# Shaping a nanobody against a CRM domain

The nanobody covers a surface of helix, strand and loop on a CRM domain-containing protein from Verrucomicrobiota, where polar side chains lie among hydrophobic ones. All structures and binding effects here are model predictions, and experiments might show otherwise.

Target sequence: MEPLTPSQKRALKSRAQRMEATLKLGRQGASEAFCCQLKEALSQHQLVKVRFVEFKDERKSMARHLADSVGCHLVTVVGHVAVFFQPAPLSDAQASGEESSELMA

Starting nanobody: EVQLVESGGGLVQPGGSLRLSCAASGGPPDQLRMGWFRQAPGKEREFVAAIMVITGKAAYADSVKGRFTISADNSKNTAYLQMNSLKPEDTAVYYCAKGASNIFTDWGQGTLVTVSS

Here is the predicted structure of the unmutated complex.
């Protein structure tokens, strides 16, 4: 996995500032179940914000541990949140293209 | 709400070049995938190219590989399609698309490209 450039990190941070947290990390910490949740969220959205409920002094190390366990990029840790990024691969099935859902009707 | 505006279409001779632009506004900030599709008269819409706007990684349909290049300017929420060595069979309405991951959910109105002598 190639490291993110400073320019890529800045772009991801800028987008993340406009996001709500997708997941919350509770006092049980970085469990296997939470890592699975994070993996699934990254597959659907590529950019995911996690809010820490606990671990004030350990947030950076826990965020690093989560990124390493999941195999994704750690973009930033600010305040009570950490931002993770994992680009999805492009494939022929994924490039089929579909029109918007029935909300357009 | 996402709005996508394509531009740059027109009439060009075979062997010529055009550059399409797609400016995006609004939408969820995690819509990190942009692409181009095209539809010729009487045919189904077909994939042309897609890009992950942060990493710049791109994919292309076999029919355009080597001739077309997709790029993105994330700061302007804009994707580009550089079309070189154009052929009459590239004649179509070209649609810009945007989505969060691998499914495109938002579409522009299209821009016509005509390749003819």
């Amino acid at each position: 996995m190639e490291p993110l450039t400073p320019s890529q990190k800045r772009a991801l941070k800028s987008r993340a500032q406009r996001m709500e947290a997708t997941l919350k990390l509770g006092r049980q910490g970085a469990s296997e179940a939470f890592c699975c949740q994070l993996k699934e969220a990254l597959s659907q959205h590529q950019l995911v914000k996690v809010r820490f409920v606990e671990f004030k002094d350990e947030r950076k190390s826990m965020a690093r541990h989560l990124a390493d366990s999941v195999g994704c990029h750690l973009v930033t840790v600010v305040g009570h949140v950490a931002v993770f990024f994992q680009p999805a691969p492009l494939s022929d099935a994924q490039a089929s293209g579909e029109e918007s859902s029935e909300l357009m009707a | 709400e996402v709005q996508l505006v394509e531009s740059g279409g027109g009439l060009v001779q075979p062997g010529g070049s055009l550059r399409l632009s797609c400016a995006a506004s609004g939408g969820p900030p995690d819509q990190l995938r942009m692409g181009w599709f095209r539809q010729a008269p009487g045919k189904e819409r077909e994939f042309v190219a897609a890009i992950m706007v942060i990493t710049g990684k791109a994919a292309y349909a076999d029919s355009v590989k080597g001739r077309f290049t997709i790029s993105a300017d994330n700061s302007k929420n804009t994707a580009y399609l550089q079309m070189n060595s154009l052929k009459p069979e590239d004649t179509a309405v070209y649609y810009c698309a945007k989505g969060a991951s691998n499914i495109f959910t938002d579409w522009g109105q299209g821009t016509l490209v005509t390749v003819s002598s």

Numbering runs sequentially along each chain, without an antibody scheme. Every substitution is in the binder, and each variant is compared with the parent sequence, the best design so far.

## CDR3 and the target's S43 to Q46 stretch

Is the A100E, I103R variant likely to gain or lose affinity? It is likely to lose a great deal. In the parent, the backbone of A100 hydrogen-bonds to target Q46, while I103 has no stable partner. The variant cannot be placed reliably on the target, so the effects of its new charges remain unknown.

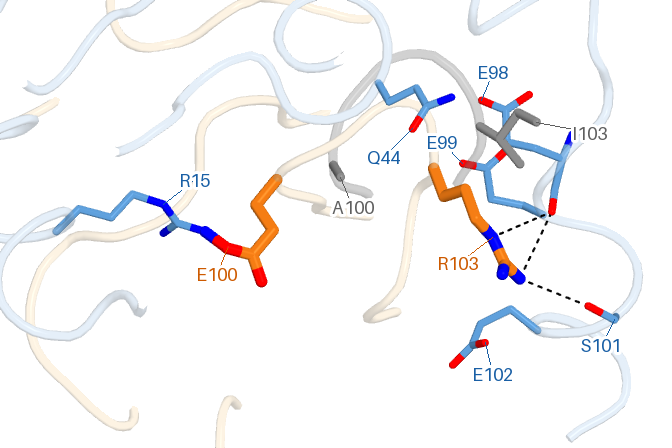
A100E and I103R near target Q44, E98 and E99, with old side chains gray, new ones orange and target residues blue. These views use one predicted model apiece and draw its polar contacts as dashes; the text follows the consensus of the predictions, so the two can differ.

Any binding penalty from T55V with A100E? Yes, a large one is predicted, again with no dependable pose. T55 in CDR2 rests on target F85, and valine keeps its shape while dropping the hydroxyl. A100E is common to both variants so far, which suggests it fits this parent poorly, though it has not been isolated.

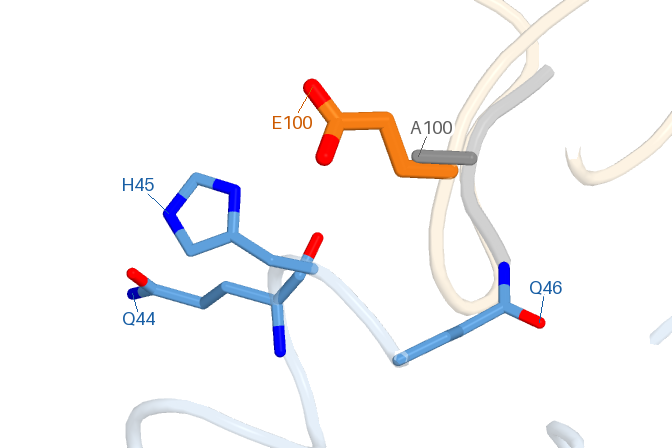
A100E beside target Q44, H45 and Q46.

Is the A100E, S101A variant predicted to bind more strongly? No, it appears to bind far more weakly, and its position is uncertain. S101 hydrogen-bonds to the backbone of target S43, and alanine has no hydroxyl to offer. Altering these neighbors together may unsettle the parent's hold on this stretch.

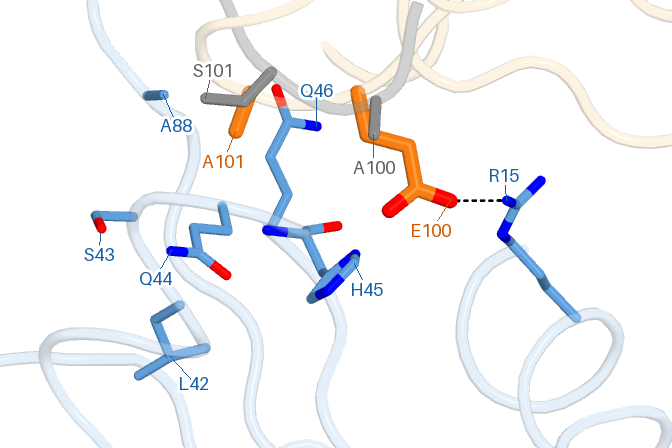
S101A and A100E near target S43, H45 and Q46.

## CDR1 and the neighboring loops

Would D30S with R33P raise or lower affinity? The prediction is a steep fall, with no credible pose. In CDR1, D30 hydrogen-bonds to target H45, while R33 bonds to target Q46 and the A88 backbone and lies against L90. Serine has less reach than aspartate, and proline both lacks side-chain donors and constrains the backbone. Either change could matter.

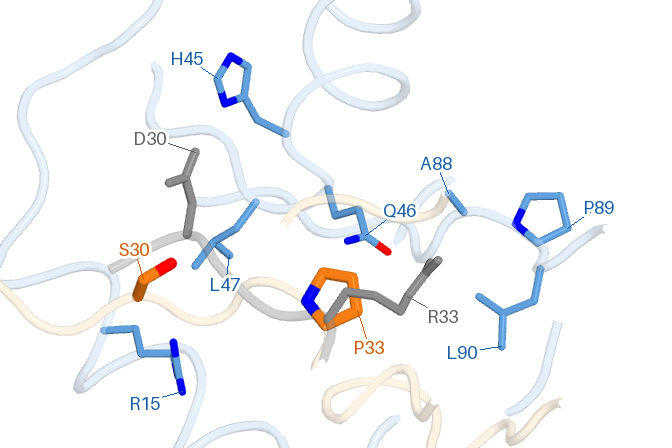
R33P and D30S laid onto the parent's pose, near target H45, Q46 and L90.

Do P29Y and L32F carry a binding penalty? None is predicted, and no bonus either, so the parent stays. Y29 keeps the backbone bond to target R15 and the contact with M19, but exchanges packing on R15 and R18 for L47. F32 adds target L12, Q46 and L47 to leucine's R15 and F85. The pose shifts, however, and binder N74 loses its bond to target R15. The aromatic rings seem to fit, with gains offset by losses.

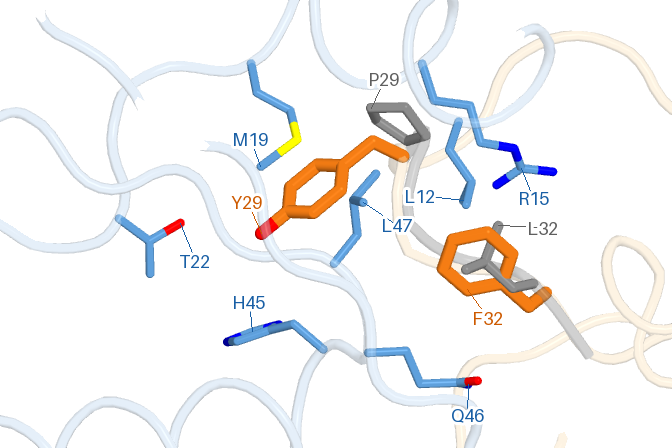
L32F and P29Y among target L12, R15, M19 and L47.

Should R33K, I54L and A58I strengthen binding? No, predicted binding is much weaker, and no pose is trustworthy. Lysine keeps the charge of R33 but offers fewer hydrogen-bonding options. In CDR2, leucine changes the branching of I54, which fits against target Q8 and L12, and isoleucine adds bulk where A58 grazes target L90. The cause cannot be pinned on any one change.

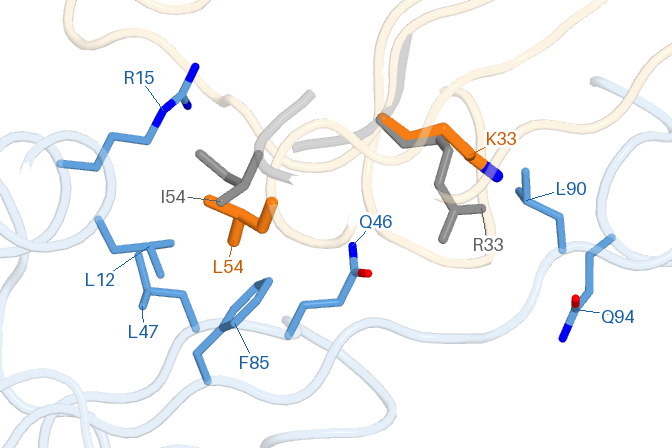
R33K and I54L laid onto the parent's pose, near target L12, Q46 and L90.

Is affinity likely to rise or fall with D30P and L32G? It is likely to fall sharply, and the model finds no convincing placement. Proline cannot make the side-chain bond from D30 to target H45, and glycine removes the leucine covering target R15 and F85. Both may also reshape CDR1.

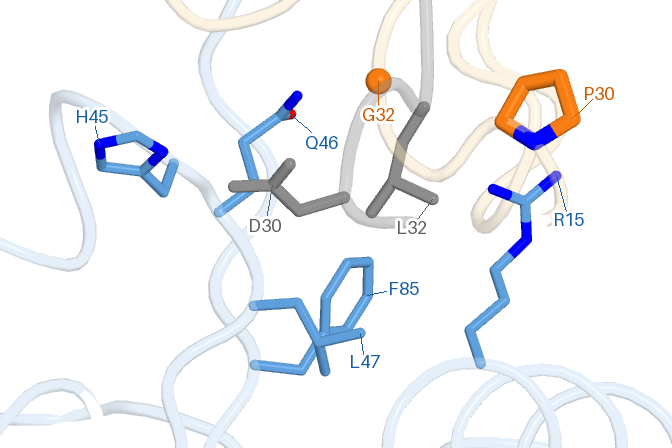
L32G and D30P laid onto the parent's pose, near target R15, H45 and F85.

## The loops around target Q46 and F85

Any cost to binding from S101T with I103M? Neither cost nor benefit is predicted, and the parent is retained. T101 trades serine's bond to the target S43 backbone for packing on Q46 and A88, and M103 reaches target E99. Elsewhere, binder F37, A50 and N102 lose contacts, which may cancel the gains.

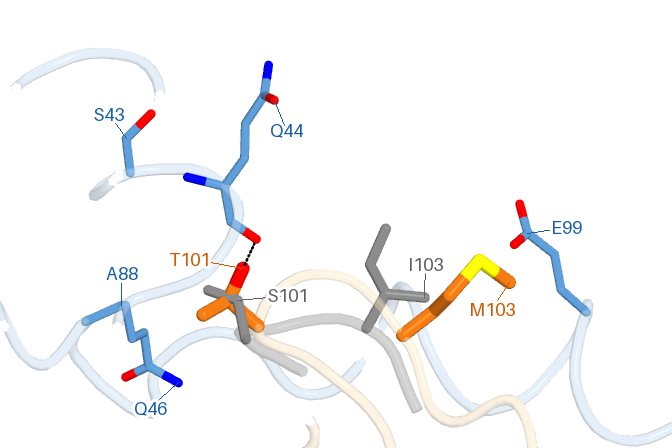
S101T and I103M with target S43, Q46, A88 and E99.

Is the R33T, S101D, T105I variant predicted to bind more tightly? No, it appears far weaker and lacks a reliable pose. Threonine gives up the long reach of R33, while T105 has no regular contact to lose. Aspartate at 101 cannot normally donate a hydrogen bond to a backbone carbonyl, as serine can near target S43. That mismatch is one possible cause.

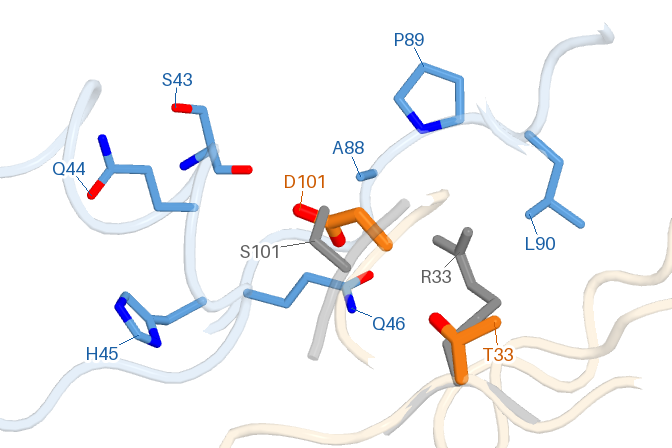
S101D and R33T laid onto the parent's pose, near target S43, Q46 and A88.

Are Q31Y, M52D and T55V likely to add affinity or take it away? They are likely to add it, and this variant becomes the parent. Y31 only brushes target R15 and H45, much as glutamine brushed R15. The clearer changes lie in CDR2: D52 gives up methionine's contact with target F85 to hydrogen-bond with Q46, while V55 covers both F85 and P87. Binder S101 also gains bonds to the target Q44 backbone, as binder A100 loses its bond to Q46. A carboxylate facing an amide and a valine facing nonpolar rings are plausible matches, though neither is tested alone.

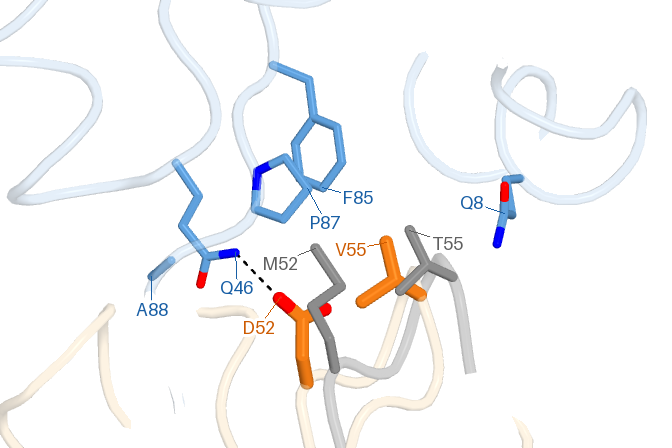
M52D and T55V beside target Q46, F85 and P87.

Is there a binding penalty for I54W, A100T and S101R? Yes, a heavy one is expected, with the pose left unresolved. I54 now nestles against target Q8, L12 and F85, A100 skims Q44 and H45, and S101 bonds to the S43 and Q44 backbone. Every replacement is larger, so crowding is a reasonable guess, especially for tryptophan and arginine.

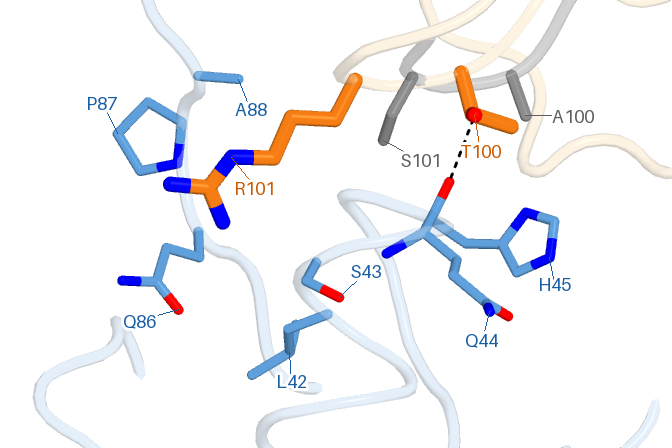
S101R and A100T near target S43, Q44 and H45.

Do A50Y and A100D improve predicted binding? No, they weaken it greatly, leaving no secure placement. A50 in CDR2 lies just within reach of target L90 and may lack room for a ring. Aspartate brings a short, charged side chain toward target Q44 and H45. Light contact does not necessarily mean spare space.

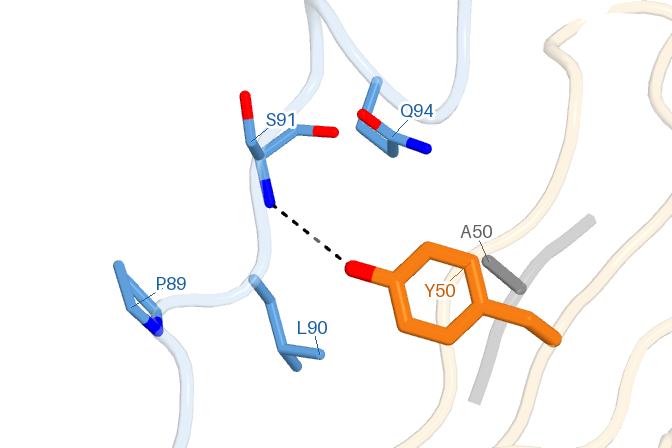
A50Y near target P89, L90 and Q94.

Which way is affinity likely to move with Y31W, D52T and N102D? Far downward, the model suggests, and it cannot settle on a pose. Y31 and N102 are only marginally in contact with the target, whereas D52 hydrogen-bonds to target Q46. Losing that carboxylate is a natural suspect, but the larger ring at 31 or a negative charge near target E99 could also contribute.

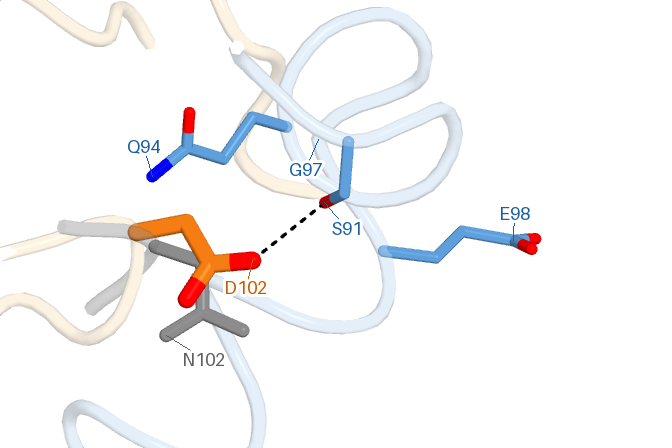
N102D near target S91, Q94 and E98.

Does V53Y with I54V cost any affinity? Yes, a penalty is predicted, though the complex still has a defined pose. Like valine before it, Y53 hardly meets target R15. The shorter V54 touches target Q8, A11 and L12, but loses F85 and the backbone bond to Q8. New bonds from binder N77 and A100 apparently do not compensate, suggesting that isoleucine's extra carbon is useful.

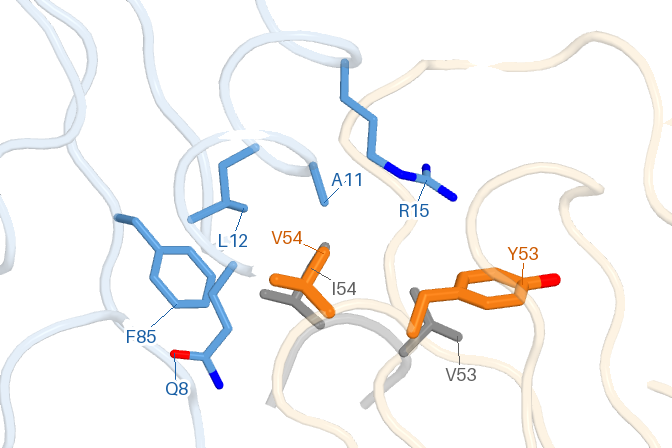
I54V and V53Y beside target Q8, L12, R15 and F85.

## Around the target's P87 to L90 loop

Is the R33T, A58T variant expected to bind more strongly? Yes, it appears to, and it is the new parent. By this stage R33 merely lies against target L90, whereas T33 hydrogen-bonds to Q46. T58 stays at the fringe of L90, as alanine did. Binder D52 gains a bond to the target A88 backbone, and binder S101 swaps its Q44 bonds for a backbone bond to Q46. The smaller residue at 33 may let these loops settle closer. R33T fared badly earlier, but with different companions and before D52 was present.

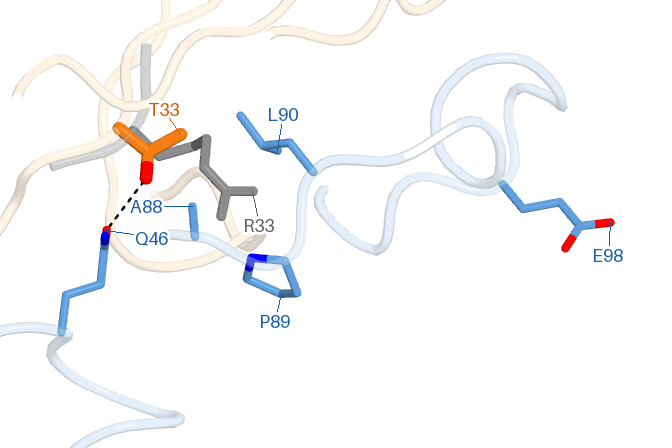
R33T near target Q46, A88 and L90.

On this parent, are A100E and S101A likely to gain or lose affinity? They are likely to gain it, and both are carried forward. E100 rests on target H45, as alanine did. A101 loses the bond to the target S43 backbone, keeps its backbone bond to Q46 and adds packing on P89, a suitable partner for a methyl group. Binder Y31 takes over from P29 in bonding to target R15, and binder K57 reaches the target A88 backbone. This same pair did very poorly in the starting design, so its value evidently depends on the surrounding loops.

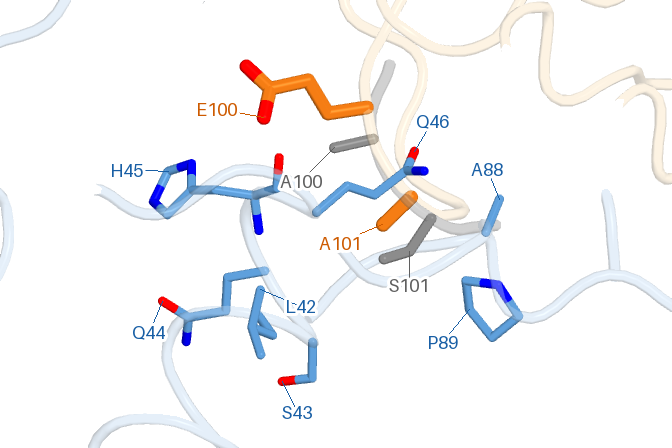
S101A and A100E beside target H45, Q46 and P89.

Any binding penalty from A101M with F104V? Yes, the predicted penalty is large. M101 keeps alanine's contacts and adds target H45, while V104 meets target M104 where phenylalanine only grazed L103. Binder K57 loses its bond to the target A88 backbone, but the contacts alone do not explain so large a drop.

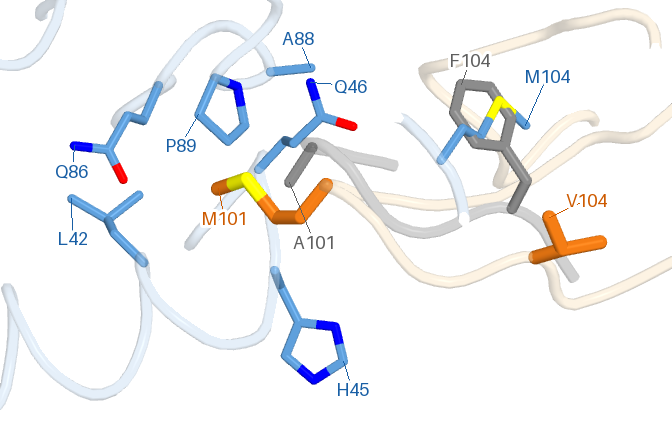
A101M and F104V with target H45, Q46, P89 and M104.

Should T33S with A101S bind the target more strongly? No, the model has it binding much more weakly. S33 hydrogen-bonds to target Q46, which T33 now only skims. S101 regains the target S43 backbone and touches Q44 but leaves P89, and binder K65 parts from target D92. Lost nonpolar packing may outweigh the added hydrogen bonds, although the size of the fall is hard to account for.

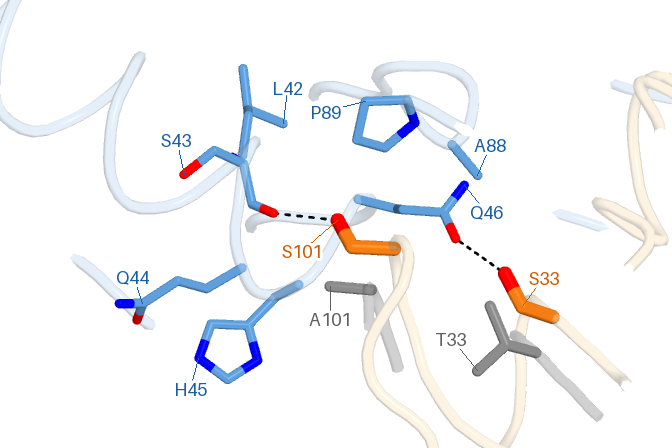
A101S and T33S near target S43, Q46 and P89.

Is the K57R, I103R variant likely to gain or lose affinity? It is likely to gain, and it replaces the parent. In CDR2, R57 keeps lysine's bond to the target A88 backbone and adds packing on P87, perhaps helped by its broad, flat tip. R103 lies against target L103, where isoleucine met M104. Either substitution, or both, may be responsible.

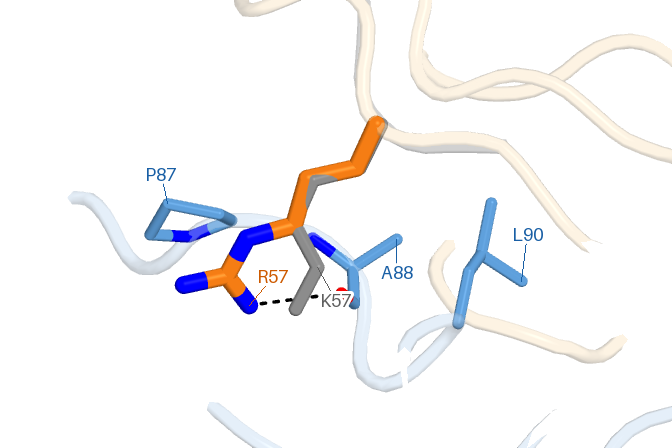
K57R beside target P87, A88 and L90.

## What this target wants

That last variant is the best overall, with a confidently modelled interface and far better predicted binding than the start. It carries Q31Y, R33T, M52D, T55V, K57R, A58T, A100E, S101A and I103R.

Final nanobody: EVQLVESGGGLVQPGGSLRLSCAASGGPPDYLTMGWFRQAPGKEREFVAAIDVIVGRTAYADSVKGRFTISADNSKNTAYLQMNSLKPEDTAVYYCAKGEANRFTDWGQGTLVTVSS

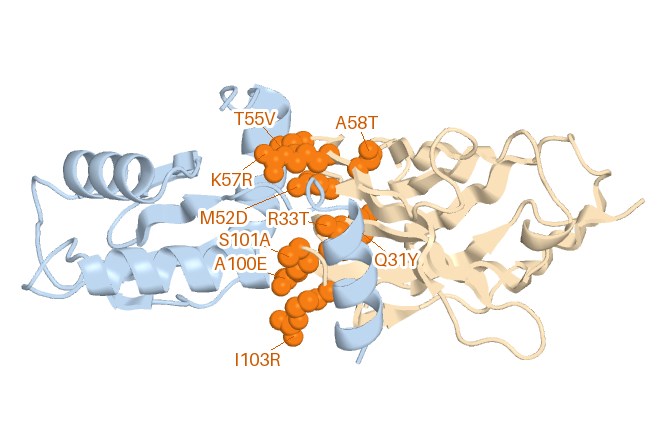
The final complex, with the target pale blue, the binder pale orange and the side chains that differ from the start as orange spheres.

The predictions favor hydrogen-bonding partners around target H45, Q46 and the A88 backbone. In the final binder, E100 bonds to H45, D52 to both Q46 and A88, R57 to A88, and the backbone of A101 to Q46.

Around that polar core, they favor modest nonpolar side chains: binder I54 against target Q8, L12 and F85, V55 against F85 and P87, A101 against P89, and A50 and A59 against L90. In CDR1, P29 and L32 cover target R15, which also bonds to the backbone of binder Y31. Threonine appears to suit binder position 33 once D52 is present.

The predictions discourage bulky residues at binder positions 50 and 101, replacing I54 or D52, and proline or glycine substitutions in CDR1, though all of these were tried alongside other changes. Above all, they favor judging each substitution within its parent sequence, since extra contacts need not help and the same pair can have opposite effects as its neighbors change.